Client: This site poses a mixed chemical problem: a binder has to cover a tryptophan, a tyrosine and a leucine while accommodating the aspartates and lysine beside them. The target is a putative signal-transduction protein with CBS domains, from Burkholderiales, and the binder is a nanobody.

Target sequence: MKQTISSLMQRDVCSAGADDTLQTVESKMLARGLTWVPVVDESGAVLGVISSLDLLRFHADGKDAAKVCAWQICTYKPISVPPDASLSDVARLMVEAGIHHVVVMDGSAIKGVVSSLDFVKTFKD

Starting nanobody: QLQLVESGGGLVQAGGSMRLSCAASRNADLPVMGWHRQAPGKQRELVAKIIGDSPTYADSVKGRFTISRDNTKNTVYLQMNSLKVEDTAVYYCAAWEDTIGTMYWGQGTQVTVSS

Predicted structure:
């Protein structure tokens, strides 16, 4: 019996549509206190991700968030893991890639998101 | 330097079909490819784009046009069925190279739909 990443993942995933404006994406992220969101197509398949840092870079360029869509700034081919990936393998991947979030996917379907905080929570006792 | 080369345009009768092709001049990581069009006196508008394998269409062409791509050749296709006179325009291939945030455009190919 092994622990898998599905035991830690957040199943209530807030996502952005590829054709959402960045103004809309920012509103979603602020409303939910998120620093990171997946970008999905109409079927719910993951296309990419947007982080707070991506938005900071965008605004540093002085562009209009109402005129730019999520697909234009997202990072494509986000790092993902299957739901049965072991906790230690996912933790190692996140450290080696220098990332704080991974998408948990079964084929093209999003099953959840895992953050580094989700791992930290296992040690709060 | 990336160049996009369109082919397949021309004259077609209303109700007919036409297939456009666009190939990138070099192998590049192009997560988004697509087609825009510009009719005389109008602004260039998106017709269809494909992100990875996920297509999106303008409402005016849904159900009539199909975009597809061959990732091994960095080539994008537009199958245009049930063509209407209002589809007459110069069609431009577009590709997005996300590593430098640059949109590339082809020279355009004329599509003329006669009644």
């Amino acid at each position: 019996m092994k622990q898998t990443i599905s035991s830690l993942m957040q199943r209530d995933v807030c996502s952005a549509g590829a054709d959402d404006t960045l103004q809309t994406v920012e509103s979603k992220m602020l409303a939910r206190g998120l620093t990171w969101v997946p970008v999905v197509d109409e079927s719910g398949a993951v296309l990419g991700v947007i982080s707070s840092l991506d938005l900071l870079r965008f605004h540093a360029d002085g562009k209009d968030a109402a005129k730019v869509c999520a697909w234009q700034i997202c990072t494509y081919k986000p790092i993902s893991v299957p739901p049965d990936a072991s906790l230690s393998d996912v933790a190692r991947l996140m450290v080696e890639a220098g990332i704080h979030h991974v998408v948990v996917m079964d084929g093209s379907a999003i099953k959840g998101v895992v953050s580094s905080l989700d791992f930290v929570k296992t040690f709060k006792d | 330097q990336l160049q996009l080369v369109e082919s397949g345009g021309g004259l077609v009768q209303a109700g007919g079909s036409m297939r456009l092709s666009c190939a990138a001049s070099r192998n590049a990581d192009l997560p988004v490819m697509g087609w825009h069009r510009q009719a005389p006196g109008k602004q260039r508008e998106l017709v269809a784009k494909i992100i990875g394998d996920s297509p999106t269409y303008a409402d005016s062409v849904k159900g009539r046009f199909t975009i597809s791509r061959d990732n091994t050749k960095n080539t994008v296709y537009l199958q245009m069925n049930s063509l209407k006179v209002e589809d007459t325009a110069v069609y431009y291939c577009a590709a997005w190279e996300d590593t430098i945030g640059t949109m590339y455009w082809g020279q355009g190919t004329q599509v003329t739909v006669s009644s």

How do they meet?

Consultant: Every structure and binding effect here comes from computation rather than measurement. Numbering is sequential along each chain, with no antibody scheme.

In the binder's CDR1 loop, D29 forms a salt bridge with target K77, while P31 and V32 lie against target Y76. In CDR2, K49 pairs with target D19, I51 touches target L47 and both aromatics, and S54 hydrogen-bonds to target D41. From CDR3, W96 and M103 meet target W71, and D98 meets target Y76.

Client: Take S to T at position 54 with M to E at position 103. The serine bonds to target D41, and the methionine rests on target W71. Does the pair compromise binding relative to the start?

Consultant: Yes, it is predicted to. No reliable binding arrangement emerges, so the new contacts are unknown and neither swap can be singled out.

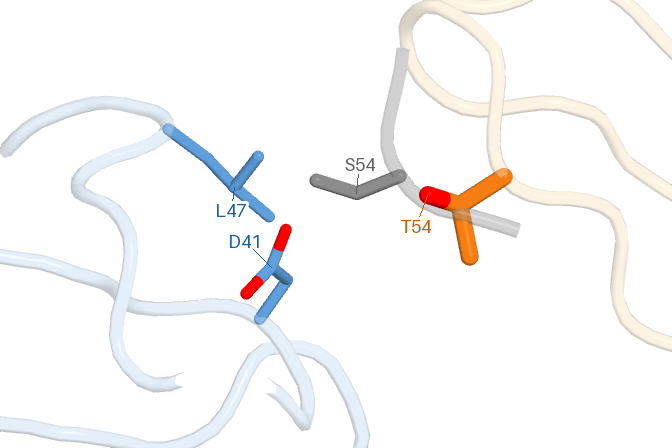
S to T at position 54 near target D41 and L47, with the old side chain gray, the new one orange and target residues blue. These views use one predicted model apiece and draw its polar contacts as dashes; the text goes by what most predictions agree on, which may be fewer bonds.

Client: Consider V to L at position 32 with S to M at position 54. The valine touches target W71 and Y76, and the serine target D41. Is binding preserved?

Consultant: No, predicted binding is reduced, and the nanobody's placement is uncertain. Leucine may crowd the rings, or the loss of serine's hydroxyl may matter.

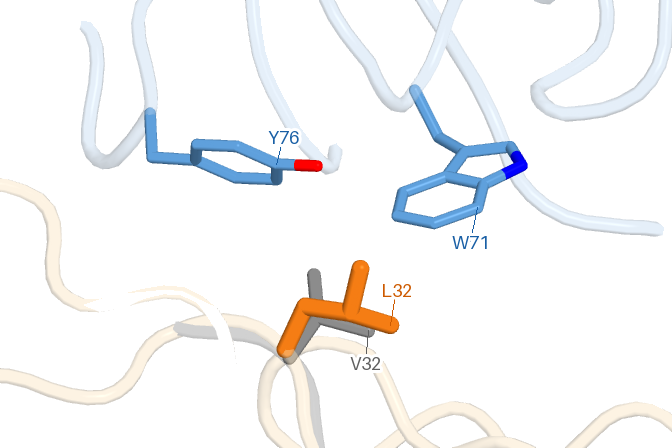
V to L at position 32, laid onto the earlier design's pose, with target W71 and Y76.

Client: Binder I51 touches target L47, W71 and Y76, and binder S54 bonds to target D41. Suppose I say that I to V at position 51 with S to R at position 54 would impair recognition. True?

Consultant: True, the predicted loss is large. Without a dependable pose I can only infer why: valine offers less nonpolar surface, and arginine may be too long despite a charge that complements aspartate.

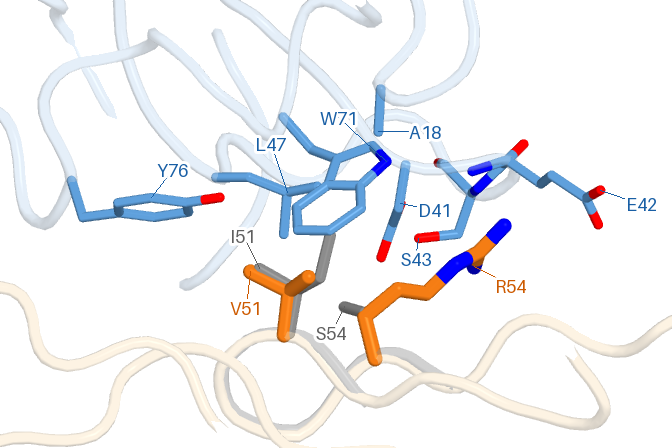
I to V at position 51 and S to R at position 54, laid onto the earlier design's pose, near target D41, L47, W71 and Y76.

Client: If the binder carried only M to E at position 103, replacing the methionine against target W71, would binding get stronger?

Consultant: No, it is expected to weaken instead. The geometry is unresolved, but in this sequence a carboxylate may be a poor substitute for methionine's nonpolar contact.

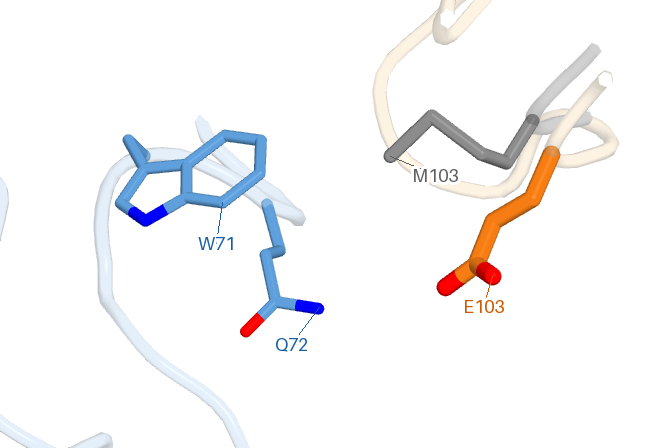
M to E at position 103, with target W71 and Q72.

Client: What about S to N at position 54 with W to L at position 96? The serine meets target D41, and the tryptophan lies against target W71 and Q72. Should this pair be avoided?

Consultant: Yes, computed binding drops, with no trustworthy pose. Leucine may cover too little surface, or asparagine may misplace its hydrogen-bond donor.

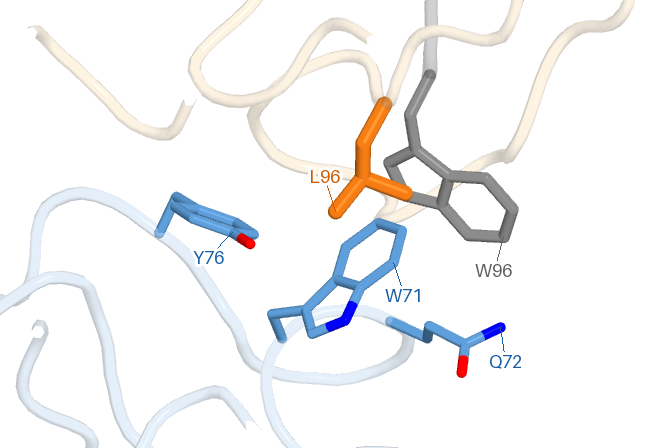
W to L at position 96, with target W71, Q72 and Y76.

Client: Now pair I to T at position 100 with M to E at position 103. The isoleucine has no steady target contact, while the methionine touches target W71. Is that neutral?

Consultant: Yes, about neutral in the predictions, so the start remains the running best. Neither new residue holds a contact with the target. The contacts don't explain why this pair fares better than the glutamate alone.

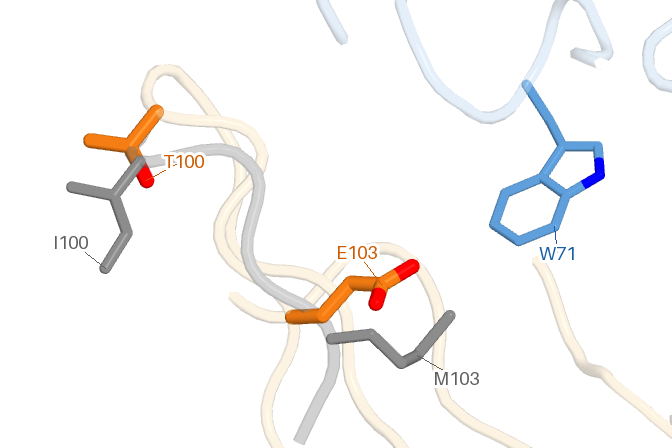
I to T at position 100 and M to E at position 103, with target W71.

Client: Binder T56 only grazes target D19. Does T to Y at position 56 compromise binding relative to the running best?

Consultant: Yes, modelled binding suffers. The ring's contacts can't be placed with confidence, though it may be too bulky for this edge of the interface.

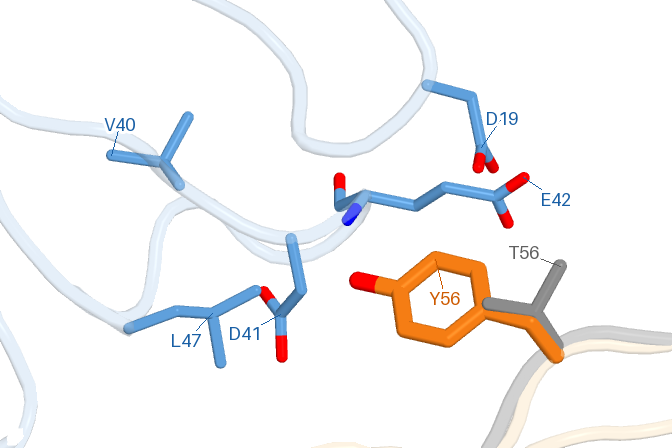
T to Y at position 56, laid onto the earlier design's pose, near target D19, D41 and L47.

Client: Is binding preserved with V to A at position 32 and S to T at position 54? The valine sits against target W71 and Y76, the serine against target D41.

Consultant: No, it is predicted to fall, and no clear pose emerges. Alanine may leave a gap by the rings, while threonine adds a possibly awkward methyl group.

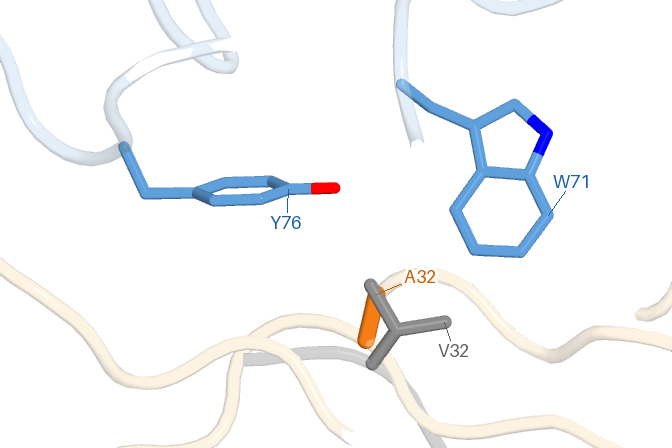
V to A at position 32, with target W71 and Y76.

Client: In CDR3, D98 touches target Y76 and G101 has no stable partner. I propose that D to Q at position 98 with G to K at position 101 would impair recognition. True?

Consultant: Not true; predicted recognition improves, and this becomes the running best. Binder Q98 keeps the ring contact and hydrogen-bonds to the backbone of target C74, while binder K101 brushes target Q72 and I73. The new bond or the less negative loop could help, but the swaps aren't separated.

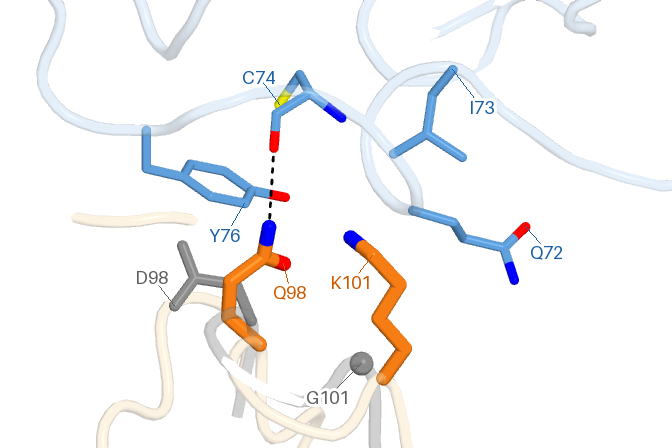
D to Q at position 98 and G to K at position 101, with target Q72, I73, C74 and Y76.

Client: If that binder also carried S to T at position 54, where serine bonds to target D41, would binding get stronger?

Consultant: No, it is computed to weaken. Threonine keeps the hydrogen bond but loses the close packing against that aspartate. Binder Q98 gains a bond to the backbone of target Y76, while binder W96 loses contact with target W71. The extra methyl may shift how the nanobody sits.

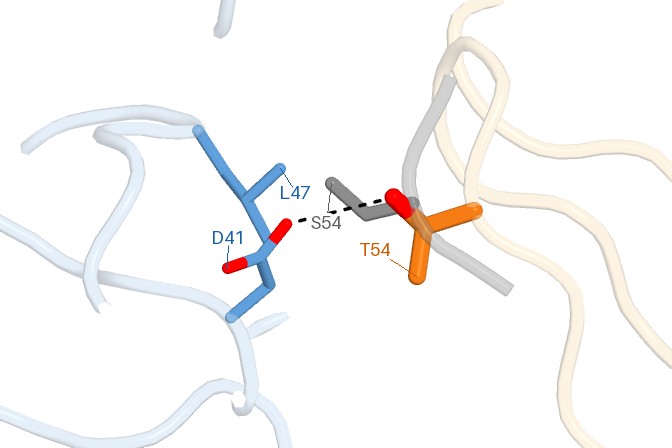
S to T at position 54, with target D41 and L47.

Client: Should P to K at position 31 with S to E at position 54 be avoided? The proline rests on target Y76, and the serine bonds to target D41.

Consultant: Yes, predicted binding drops sharply, leaving no credible pose. Glutamate would plausibly repel the aspartate, and lysine gives up proline's compact, rigid ring.

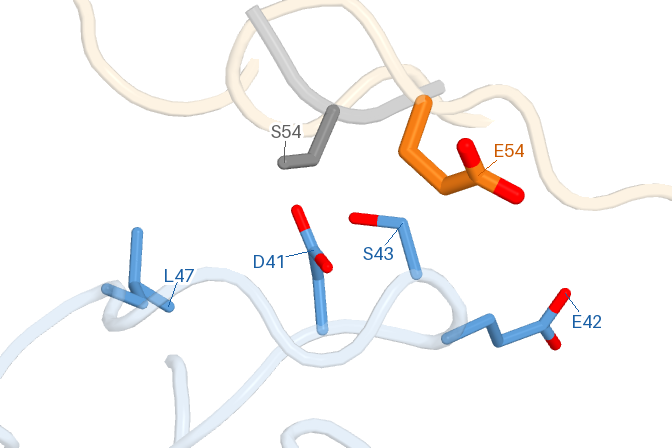
S to E at position 54, with target D41, E42, S43 and L47.

Client: Is S to Y at position 54 with T to V at position 56 neutral? The serine engages target D41, and the threonine lightly touches target D19.

Consultant: No, it is predicted to be very detrimental. The new contacts are uncertain, but two small hydroxyl-bearing residues are gone from beside acidic groups, and tyrosine may not fit.

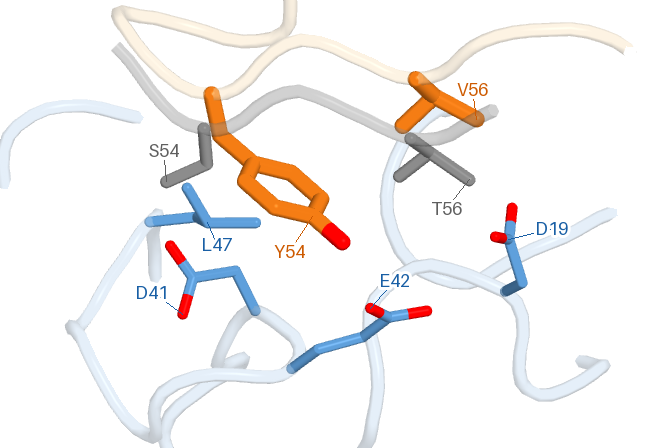
S to Y at position 54 and T to V at position 56, with target D19, D41, E42 and L47.

Client: Take G to L at position 52 with M to E at position 103. The glycine makes no lasting contact, and the methionine lies on target W71. Does this compromise binding?

Consultant: No, it's a predicted improvement, and both swaps enter the running best. Binder L52 nestles against target L47, Y76 and K77, while binder E103 only skims target W71. Leucine plausibly buries more nonpolar surface. The glutamate alone is unfavorable in the starting design, which supports that reading, but no variant makes the leucine swap alone.

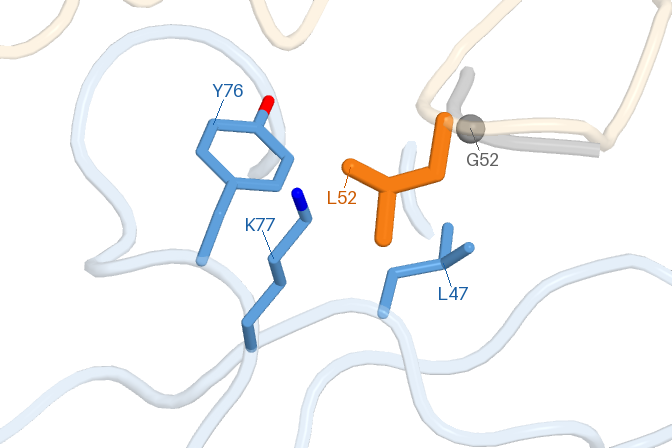
G to L at position 52, with target L47, Y76 and K77.

Client: Is binding preserved with V to I at position 32 and I to M at position 51? Both old residues touch target W71 and Y76, and the isoleucine also reaches target L47.

Consultant: No, modelled binding is reduced. Binder I32 keeps both rings, but binder M51 trades target Y76 for target A18. Binder D29 gains a salt bridge with target K77, and binder W96 loses target Q72. Shape seems to matter here beyond hydrophobicity.

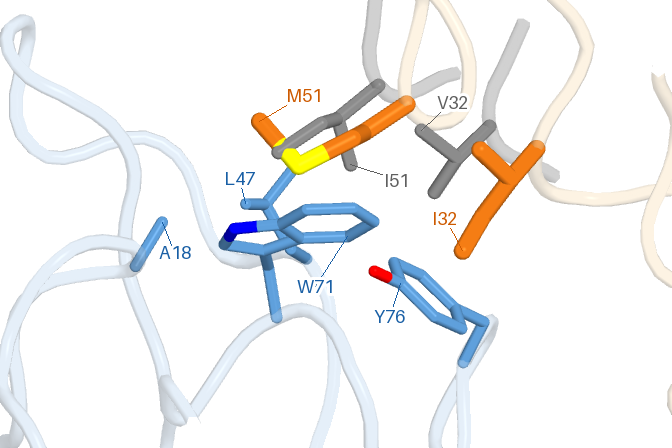
V to I at position 32 and I to M at position 51, with target A18, L47, W71 and Y76.

Client: In the running best, Q98 lies against target Y76 and bonds to that residue's backbone. Is it true that Q to S at position 98 would impair recognition?

Consultant: Not true; recognition is expected to improve, and serine joins the running best. It still touches target Y76 but lacks the hydrogen bond, so the contacts don't explain the gain. Perhaps a short side chain gives up less freedom on binding.

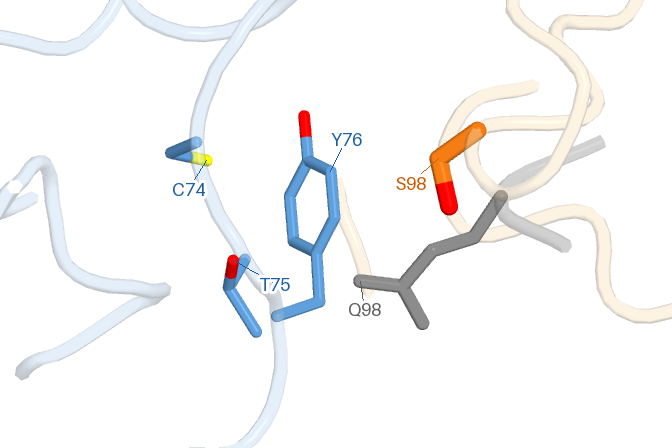
Q to S at position 98, with target C74, T75 and Y76.

Client: With S to Y at position 98, replacing that serine against target Y76, would binding get stronger?

Consultant: No, the prediction is that it weakens, although the tyrosine touches both target T75 and Y76. Accommodating the ring may cost more than the added contact returns.

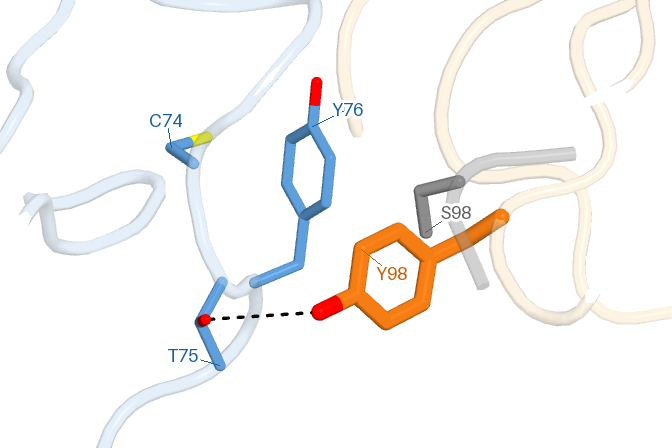
S to Y at position 98, with target C74, T75 and Y76.

Client: Should L to V at position 52 with K to L at position 101 be avoided? The old leucine spans target L47, Y76 and K77, and the lysine brushes target Q72 and I73.

Consultant: Yes, computed binding drops. Binder V52 reaches only target Y76, and binder L101 just grazes target Q72. Valine's shorter reach is a likely cause, though the lost charge may contribute.

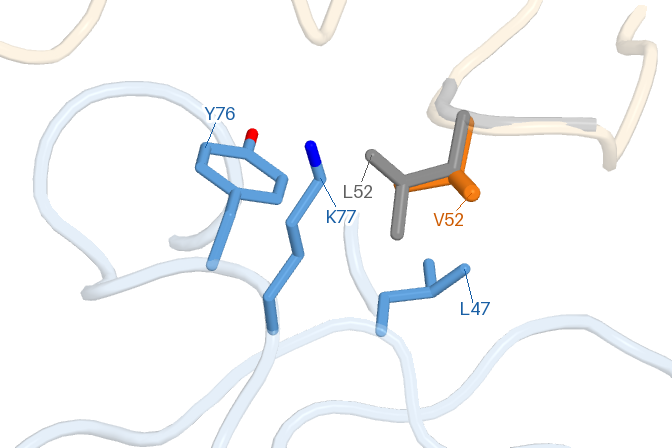
L to V at position 52, with target L47, Y76 and K77.

Client: Is S to T at position 54 with K to R at position 101 neutral? The serine bonds to target D41, and the lysine skims target Q72 and I73.

Consultant: No, it's detrimental in the predictions. Threonine keeps both the bond and the packing with target D41, and arginine makes glancing contact with target D54 and I73. These contacts offer no clear explanation.

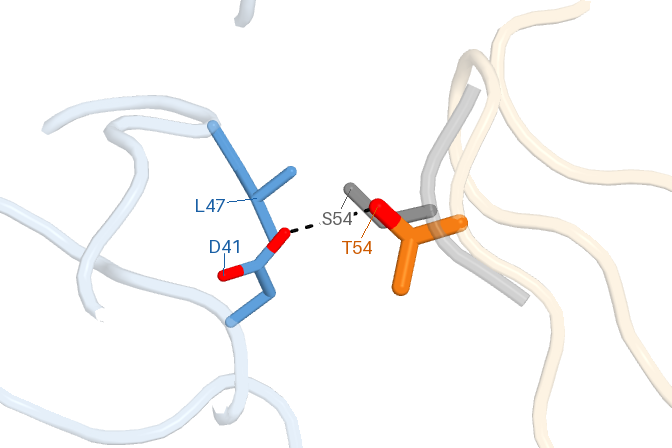
S to T at position 54, with target D41 and L47.

Client: Binder P31 rests on target Y76. Does P to M at position 31 compromise binding relative to the running best?

Consultant: Yes, predicted binding is weaker. Methionine finds no steady partner, and binder L52 also loses target Y76. There are gains: binder L30 meets target K77, binder V32 meets target Y76, and binder W96 bonds to the backbone of target Q72. They apparently fail to compensate, perhaps because proline also shapes the loop.

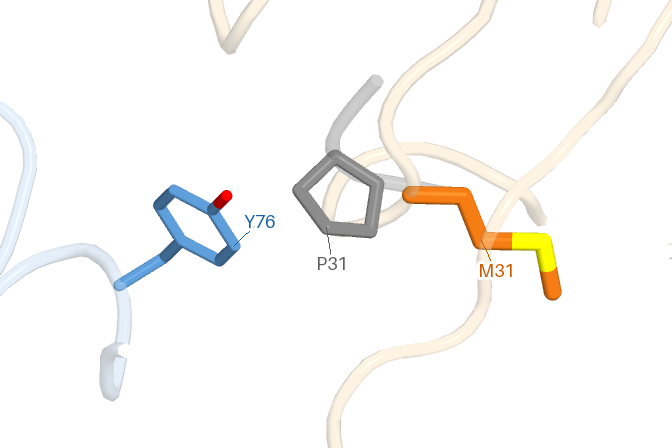
P to M at position 31, with target Y76.

Client: Which design comes out best overall?

Consultant: The one carrying G to L at position 52, D to S at position 98, G to K at position 101 and M to E at position 103. Its predicted binding is far better than the start's, and its interface is modelled with confidence.

Its sequence: QLQLVESGGGLVQAGGSMRLSCAASRNADLPVMGWHRQAPGKQRELVAKIILDSPTYADSVKGRFTISRDNTKNTVYLQMNSLKVEDTAVYYCAAWESTIKTEYWGQGTQVTVSS

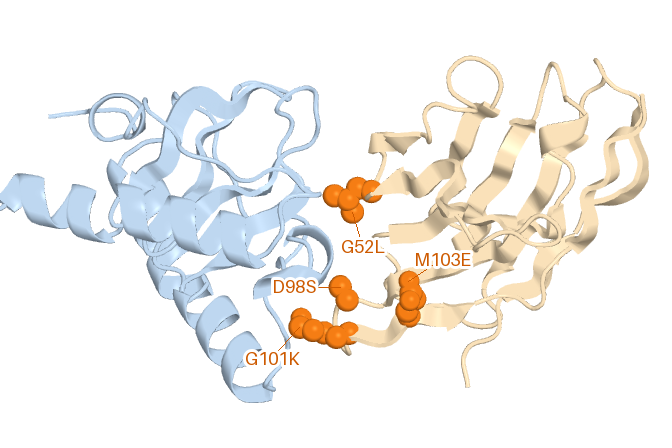
The whole final complex, with the target pale blue, the binder pale orange and side chains that differ from the start as orange spheres.

Client: So what does this target want from a binder?

Consultant: The predictions favor closely fitted nonpolar cover over target L47, W71 and Y76. On the binder, that means proline at 31, valine at 32, isoleucine at 51, leucine at 52 and tryptophan at 96, though most of that evidence comes from paired swaps.

At the polar edge, they favor binder S54, a small hydrogen-bond donor facing target D41. Every variant replacing it fares worse, even with threonine alone. Binder K49 supplies a salt bridge to target D19, but no variant tests it. Serine is preferred over glutamine or tyrosine at binder position 98, while binder K101 and E103 are peripheral and have no separately established benefit.

The predictions argue against bulk or charge at binder position 54, a large ring at 56 or 98, and reshaping the nonpolar side chains that already fit against the target's aromatic rings.